A lysine on one of the target's helices is the landmark of this site: in the starting complex, a helix, the loop after it and the next helix of the binder all gather around it. The target is a GrpB family protein from Paenibacillus solanacearum, and the binder is a three-helix miniprotein of 66 residues. Every structure and binding effect described here is computed, not measured.

Target sequence: MERNVVIVPYRSDWSAQYEKASEEVKEVFGSAILGMEHIGSTSVKGLSAKPIIDFMVGVHDLSVVNPFIEPLRDIRFEHVFHPELPNRRFFRRGERGAGTHHLHIYTFGSDEWNQNLLFRNYLRANSDALKRYEQLKKQLADQYPQDRAAYTKAKHPFITEIIEMAKTSISF

Starting binder: MTAEEKIKEYRKLLFKLYFEDKNTGDPHSVNEIKKYMLKEFKETGNYEFYDEFEEIFDDFAELDPF

Folding the sequences together gives this model.
Amino acid sequence: MERNVVIVPYRSDWSAQYEKASEEVKEVFGSAILGMEHIGSTSVKGLSAKPIIDFMVGVHDLSVVNPFIEPLRDIRFEHVFHPELPNRRFFRRGERGAGTHHLHIYTFGSDEWNQNLLFRNYLRANSDALKRYEQLKKQLADQYPQDRAAYTKAKHPFITEIIEMAKTSISF
Amino acid sequence: MTAEEKIKEYRKLLFKLYFEDKNTGDPHSVNEIKKYMLKEFKETGNYEFYDEFEEIFDDFAELDPF
Repeated sequence: MERNVVIVPYRSDWSAQYEKASEEVKEVFGSAILGMEHIGSTSVKGLSAKPIIDFMVGVHDLSVVNPFIEPLRDIRFEHVFHPELPNRRFFRRGERGAGTHHLHIYTFGSDEWNQNLLFRNYLRANSDALKRYEQLKKQLADQYPQDRAAYTKAKHPFITEIIEMAKTSISF
Repeated sequence: MTAEEKIKEYRKLLFKLYFEDKNTGDPHSVNEIKKYMLKEFKETGNYEFYDEFEEIFDDFAELDPF
């Protein structure tokens, strides 16, 4: 099954889509949530992106997620097993490869948690970096229109660069 | 080795190579594994696993939210 890499112009309703899903997830997790954030490209105003809302929940320990798998399914978040990423739990709302929301669960304050915020906050504060990322994504989508693995891998040097630049910056 | 076990081994290899050289941005290792798996499935007639093989590559979009 081949899926196209699709990049669309920024949509102002992406934050509302995050807020609605975040309230539903917050109701499920209750006091287990230590933090919840809109992340990824849809959290950056003006940035063209795949129209998939990425957001994250921080918990004390990932084992606390297990009892929430069924309640999350009741609100259409399906658990997806990614054994390569043992420090994350992942849920998708929508079809594989065509989801509307990606819920990422990390230990609160972990490197993974912090790197997502560093990346988001840097792009929010740096319009030149935002433009560079947008241009890179459009270029890679043209180069790898039906090869999501290549598209994802080819973005990574830029992502690493931004996170490193954010670590040396005091502005969020 | 069952076909299911073989798919698990290819997934393990693919993601291992992805993480080992992800900072280069070069998709060569990913493309080589994809080519190898397609050749093996074609030669053995194991077409029933093509959807599962393709799903591995869809999962790359879910590795991180960047």

That lysine is target K153, met by binder Y18, D21, D26 and S29. The binder's third helix runs past target H82, F90, R92 and R96, and its tail lays F66 against target F119, I159 and I163. Each variant is compared with the parent sequence, meaning the best design up to that point.

We begin in the binder's first helix with Y18->F, and predicted affinity rises. The tyrosine rests against target K153 and H156. Phenylalanine keeps both, adds A149 and T152, and hydrogen-bonds to K153 through its backbone. Without the hydroxyl, the ring probably settles more easily onto the nonpolar parts of this target helix. Binder D21 trades its salt bridge to K153 for a backbone hydrogen bond, and F18 enters the parent sequence.

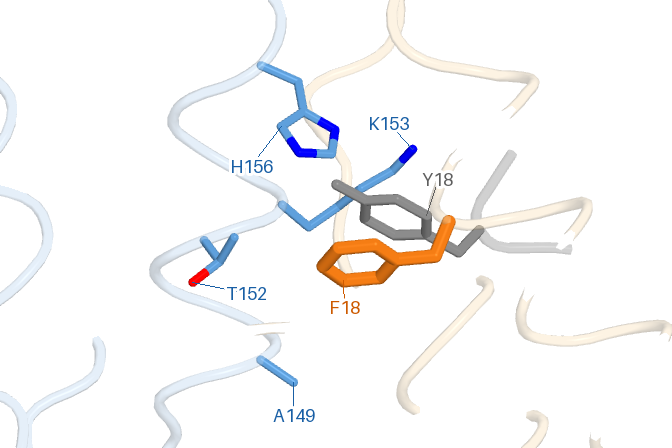
Y18->F beside target A149, T152, K153 and H156, with the old side chain in gray, the new one in orange and target residues in blue. In every panel, a dashed line is a polar contact in that particular model; a bond that most other predictions lack is treated as absent in the text.

At the tip of the binder's tail, F66->L is predicted to be neutral. Leucine gives up target Q115 and I163 but still touches N116, F119 and I159, and keeps the backbone hydrogen bond to Y133. A smaller hydrophobic group apparently covers enough of this pocket. The parent keeps F66.

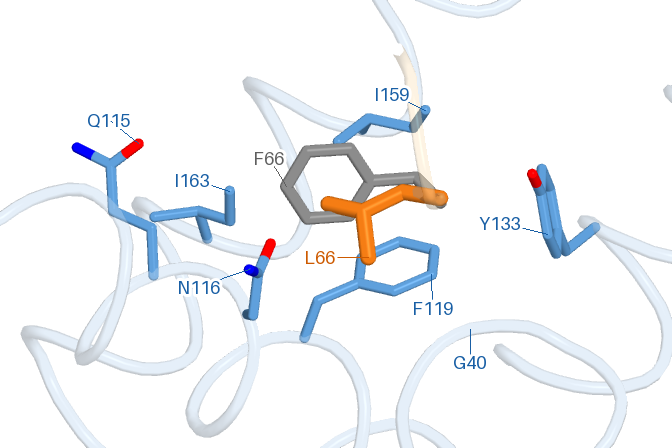
F66->L among target G40, Q115, N116, F119, Y133, I159 and I163.

P27->A, in the second helix, leaves predicted affinity about where it was. Proline lies against target Y144, A150 and K153; alanine holds Y144 and A150 and exchanges K153 for A154. The proline ring seems dispensable, but the edit is not kept.

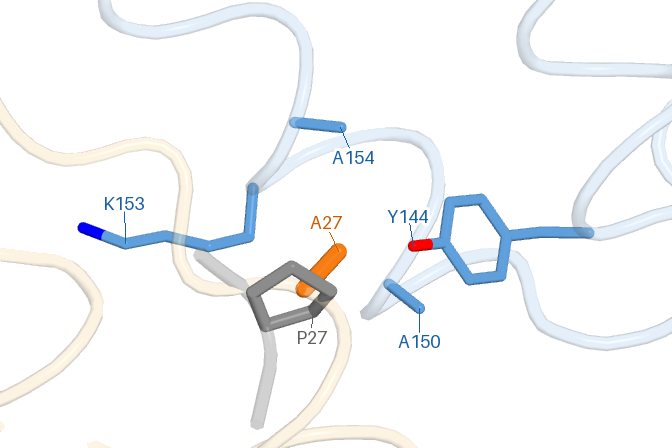
P27->A with target Y144, A150, K153 and A154.

With D21->Y, in the loop after the first helix, predicted affinity falls sharply. The backbone hydrogen bond to target K153 survives, but binder F18 loses K153 and H156, and binder F19 loses target L85. Replacing a small acid with a bulky ring may reshape the loop and unseat the helix before it. D21 stays.

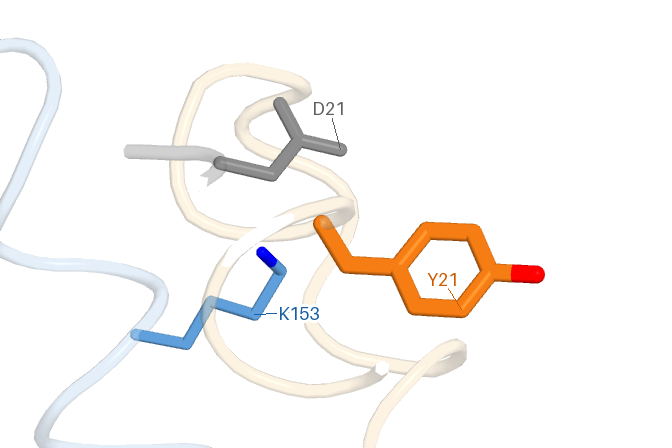
D21->Y near target K153, with the old binder laid onto the new pose.

Back at the tail, F66->Y is predicted to be tolerated, with no real gain. Tyrosine keeps target N116, F119, I159 and I163, loses Q115, and adds a backbone hydrogen bond to S41 alongside the one to Y133. The pocket appears to have room for a hydroxyl without rewarding it, so the parent is unchanged.

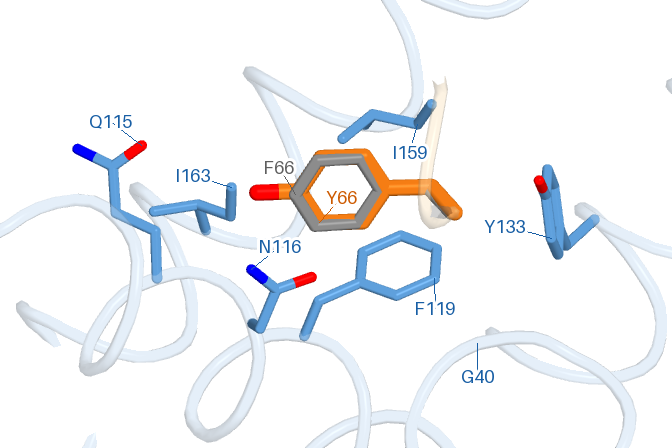
F66->Y among target G40, Q115, N116, F119, Y133, I159 and I163.

The pair K6->A + P27->V is predicted to be beneficial. Position 6, in the first helix, has no lasting target contact either way. Valine touches target Y144, A150 and A154, while binder L17, T24 and V30 gain contacts with K153. Its branched side chain could fill this nonpolar patch better, but alanine reached the same partners with no benefit, and neither edit is tested alone. Both are carried forward.

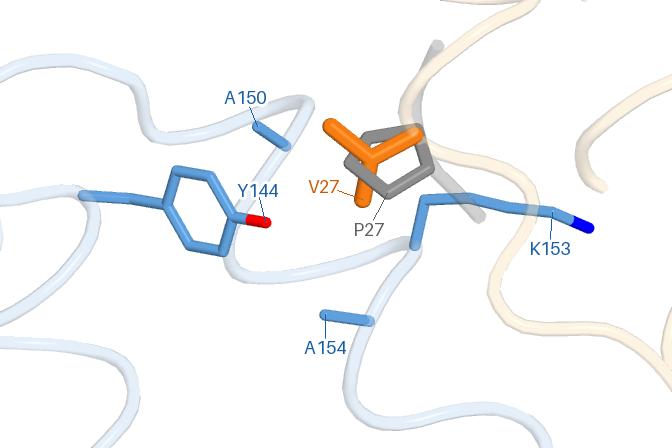
P27->V with target Y144, A150, K153 and A154.

F18->Y + D59->N + F66->W is predicted to be severely damaging. Tyrosine at 18 retains only target T152, losing A149 and K153. In the third helix, asparagine at 59 touches target H82 but forfeits the salt bridges to R92 and R96. Tryptophan leaves target I159 and I163 for I39, G40, S41, V44 and R120. The first edit undoes an earlier gain, yet any of the three could contribute, and none is kept.

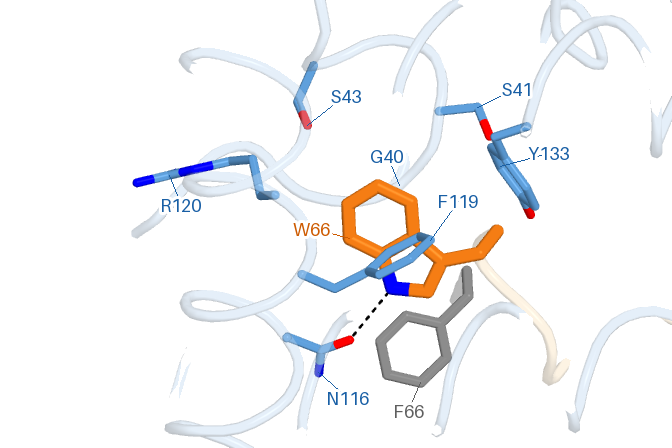
F66->W among target G40, S41, S43, N116, F119, R120 and Y133.

Predicted affinity drops steeply with F18->E + E55->S. Glutamate at 18 hydrogen-bonds to target H156 but abandons the ring's packing against A149, T152 and K153. Serine at 55, in the third helix, offers target R96 a hydrogen bond in place of a salt bridge. Both look like poor trades, though we cannot divide the cost. The parent stands.

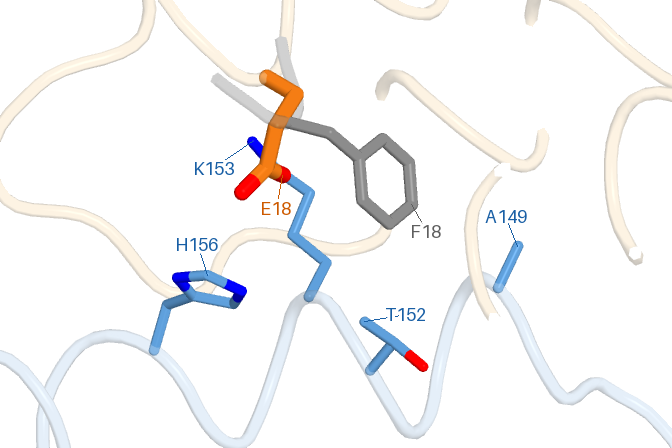
F18->E beside target A149, T152, K153 and H156.

G25->S + E54->A + F66->Y is predicted to be deleterious. The loop glycine grazes target K153, A154 and P157, whereas serine makes no lasting contact. Alanine at 54 loses the third helix's salt bridge to target R3. Tyrosine sits as it did when it was neutral on an earlier parent, so suspicion leans toward the lost loop flexibility or the lost charge. All three are set aside.

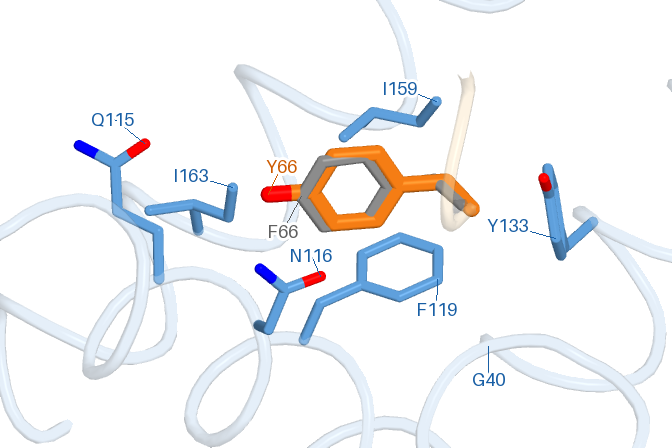
F66->Y with target G40, Q115, N116, F119, Y133, I159 and I163.

In the first helix, L17->Q is predicted to be harmful. The backbone still hydrogen-bonds to target K153, but the side chain no longer lies against it, and binder T24 loses its own bond to that lysine. Leucine probably suits the lysine's hydrocarbon stem better than a polar amide does, and it remains.

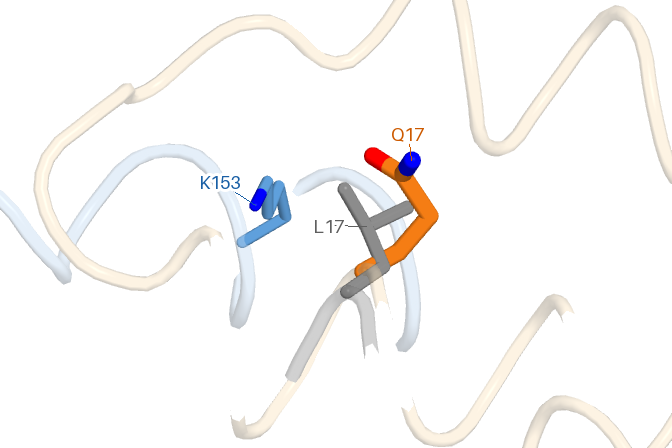
L17->Q next to target K153.

E62->D shortens an acid in the third helix by one carbon, and predicted affinity rises. Glutamate touches target F90 and H102 and forms a salt bridge with R92. Aspartate keeps these, adds a salt bridge to R148, and hydrogen-bonds to the backbone of G97 and, through its own backbone, to H102. The shorter arm seems to hold the charge where both arginines can share it. D62 joins the parent sequence.

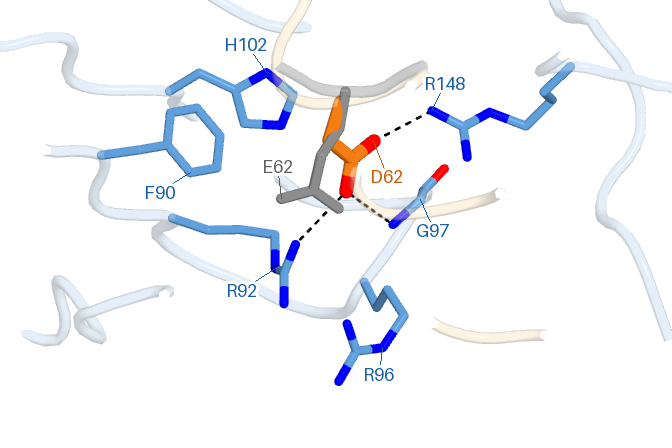
E62->D among target F90, R92, R96, G97, H102 and R148.

For K22->T, in the loop after the first helix, predicted affinity falls. The lysine's backbone hydrogen-bonds to target T160; threonine loses that bond and only brushes K153, while binder F18 and T24 both let go of K153. Since the lost bond belongs to the backbone, the branched side chain may be altering the loop's shape. K22 is retained.

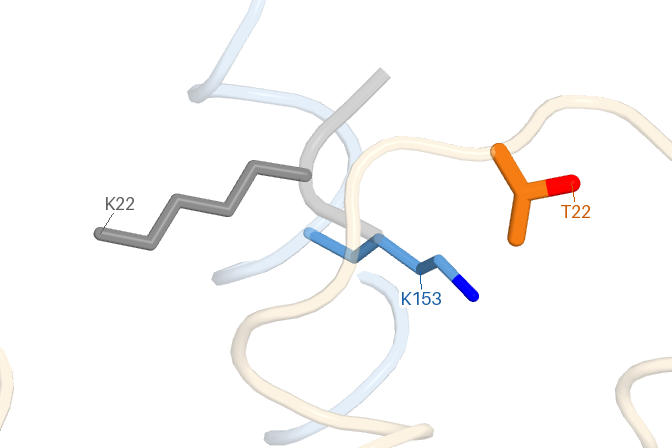
K22->T near target K153, with the old binder laid onto the new pose.

L63->M, at the end of the third helix, is predicted to be harmless but no improvement. Methionine touches target H82, L85 and F90 as leucine does, and loses the packing against R88 while keeping the backbone hydrogen bond to it. Either hydrophobic chain seems to serve, and the parent keeps leucine.

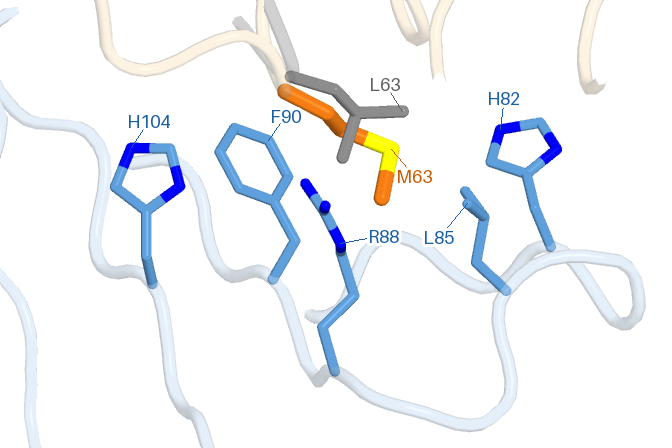
L63->M among target H82, L85, R88, F90 and H104.

Earlier in that helix, F57->K is predicted to be strongly deleterious. Phenylalanine covers target A149, and lysine leaves it for a salt bridge with target E2. An exposed ion pair is probably poor compensation for hydrophobic packing, and the ring may also support the binder's own fold. F57 stays.

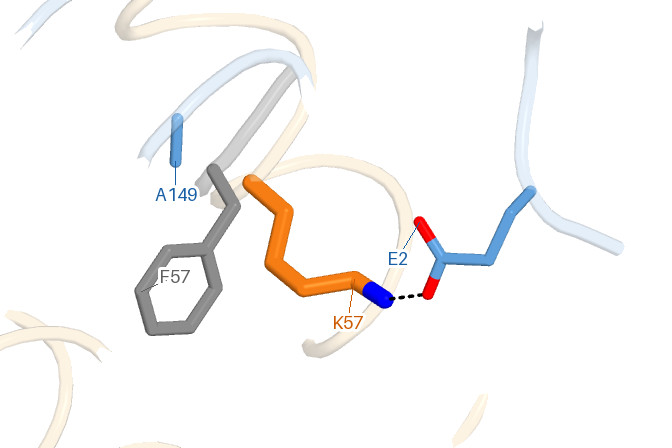
F57->K with target E2 and A149.

D64->N, in the tail, makes little difference to predicted affinity. Aspartate touches target T152, while asparagine has no persistent partner, and contacts along the binder's first helix reshuffle. The charge here appears to matter little. The edit is not adopted.

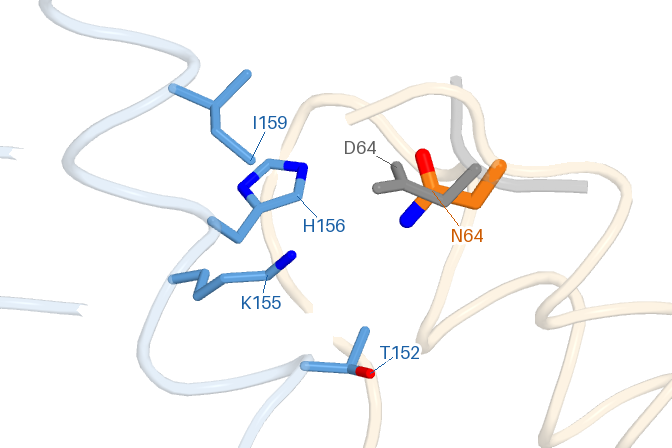
D64->N near target T152, K155, H156 and I159.

Predicted affinity falls with F15->L in the first helix. Both side chains touch target E84 and L85, so the direct contacts do not explain the result. Elsewhere, binder K22, T24 and D59 lose hydrogen bonds to target T160, K153 and H82, suggesting that the larger ring helps seat the whole binder. The parent keeps F15.

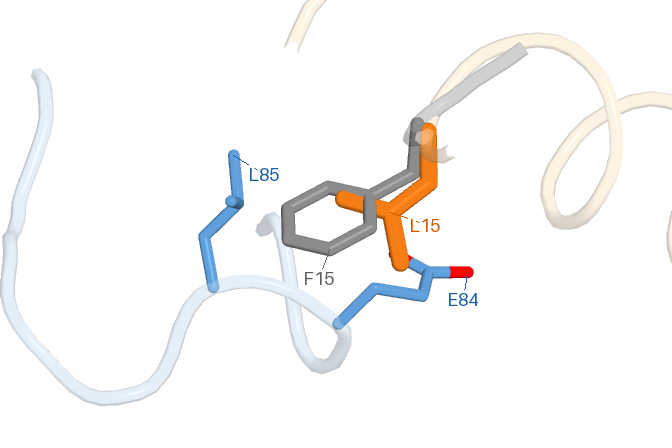
F15->L beside target E84 and L85.

N23->K + D51->I + L63->M is predicted to be advantageous. Loop position 23 only skims target P157 and T160, before and after, and position 51 in the third helix has no regular target contact. Methionine touches target L85, R88 and F90 but loses H82, and on its own it was neutral. The contacts leave the gain unexplained; a steadier helix or a changed overall charge is possible. All three edits pass into the parent sequence.

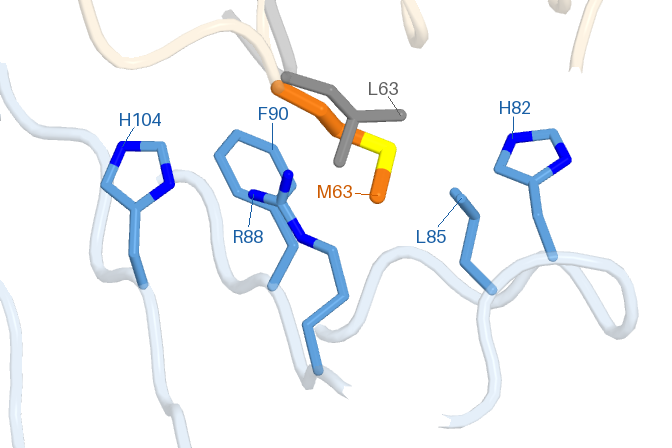
L63->M with target H82, L85, R88, F90 and H104.

In the third helix, E55->Q + F57->E + A61->S is predicted to be very harmful. Glutamine still touches target R96 but cannot form the salt bridge. Glutamate at 57 swaps packing on target A149 for a hydrogen bond to its backbone, and brings a negative charge close to target D147. Serine touches target R148 as alanine does. Lost attraction and new repulsion are plausible causes, though no edit is isolated. The parent is unchanged.

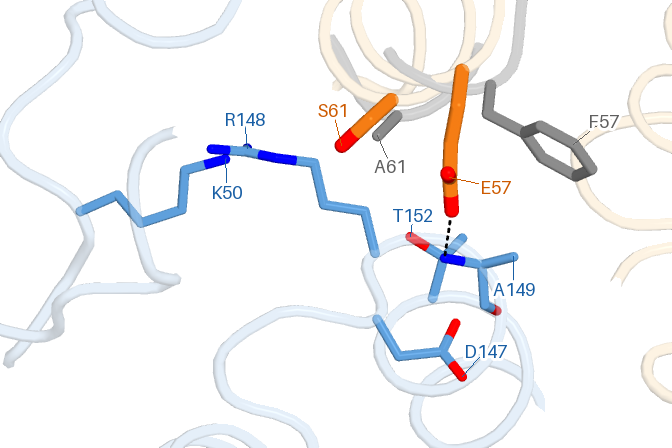
F57->E and A61->S among target K50, D147, R148, A149 and T152.

With A61->L, predicted affinity falls. Alanine touches target R148, and leucine extends to A149 and T152 as well. Meanwhile binder R11 loses its hydrogen bond to target H82, and binder T24 and V27 lose K153. The extra bulk may wedge the partners out of their preferred fit, so alanine remains.

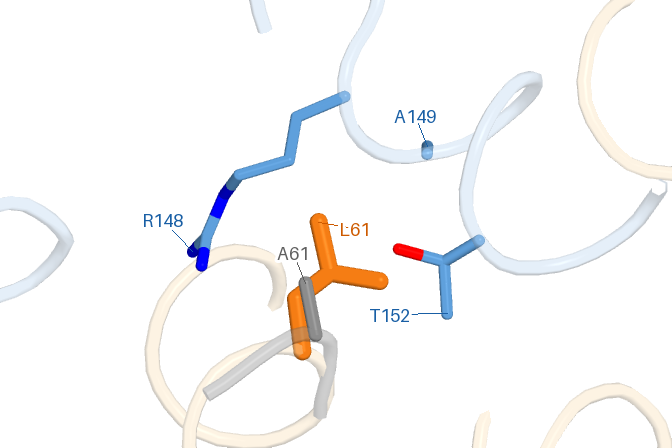
A61->L against target R148, A149 and T152.

The best design overall is therefore the parent sequence carrying K6->A + Y18->F + N23->K + P27->V + D51->I + E62->D + L63->M. Its predicted affinity is far above that of the starting binder, and its interface is modelled with confidence.

Final binder: MTAEEAIKEYRKLLFKLFFEDKKTGDVHSVNEIKKYMLKEFKETGNYEFYIEFEEIFDDFADMDPF

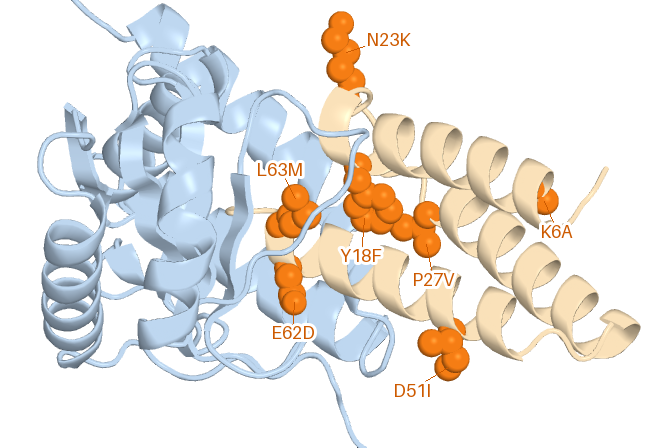
The whole final complex, with the target in pale blue, the binder in pale orange and side chains that differ from the start as orange spheres.

So what does this target want? Along the target helix bearing A149 and K153, the predictions favor hydrophobic cover: phenylalanine at binder positions 18 and 57, leucine at 17, and a compact nonpolar residue at 27. They also favor keeping D21 and K22 in the loop whose backbone reaches target K153 and T160, and F15 against target E84 and L85.

Facing target R92, R96 and R148, the predictions favor acids on the binder's third helix. Aspartate at 62 has the clearest support, while the case for E55 and D59 rests on combined edits. Binder position 63 accepts leucine or methionine, and the pocket at target F119 and I159 accepts phenylalanine, leucine or tyrosine from position 66.

The predictions argue against polar or charged replacements at binder 17, 18 and 57, against bulk at 21 and 61, and against stripping acids from the face that meets the arginines. Here, a side chain that touches more of the target is not favored if the rest of the binder loses its seat.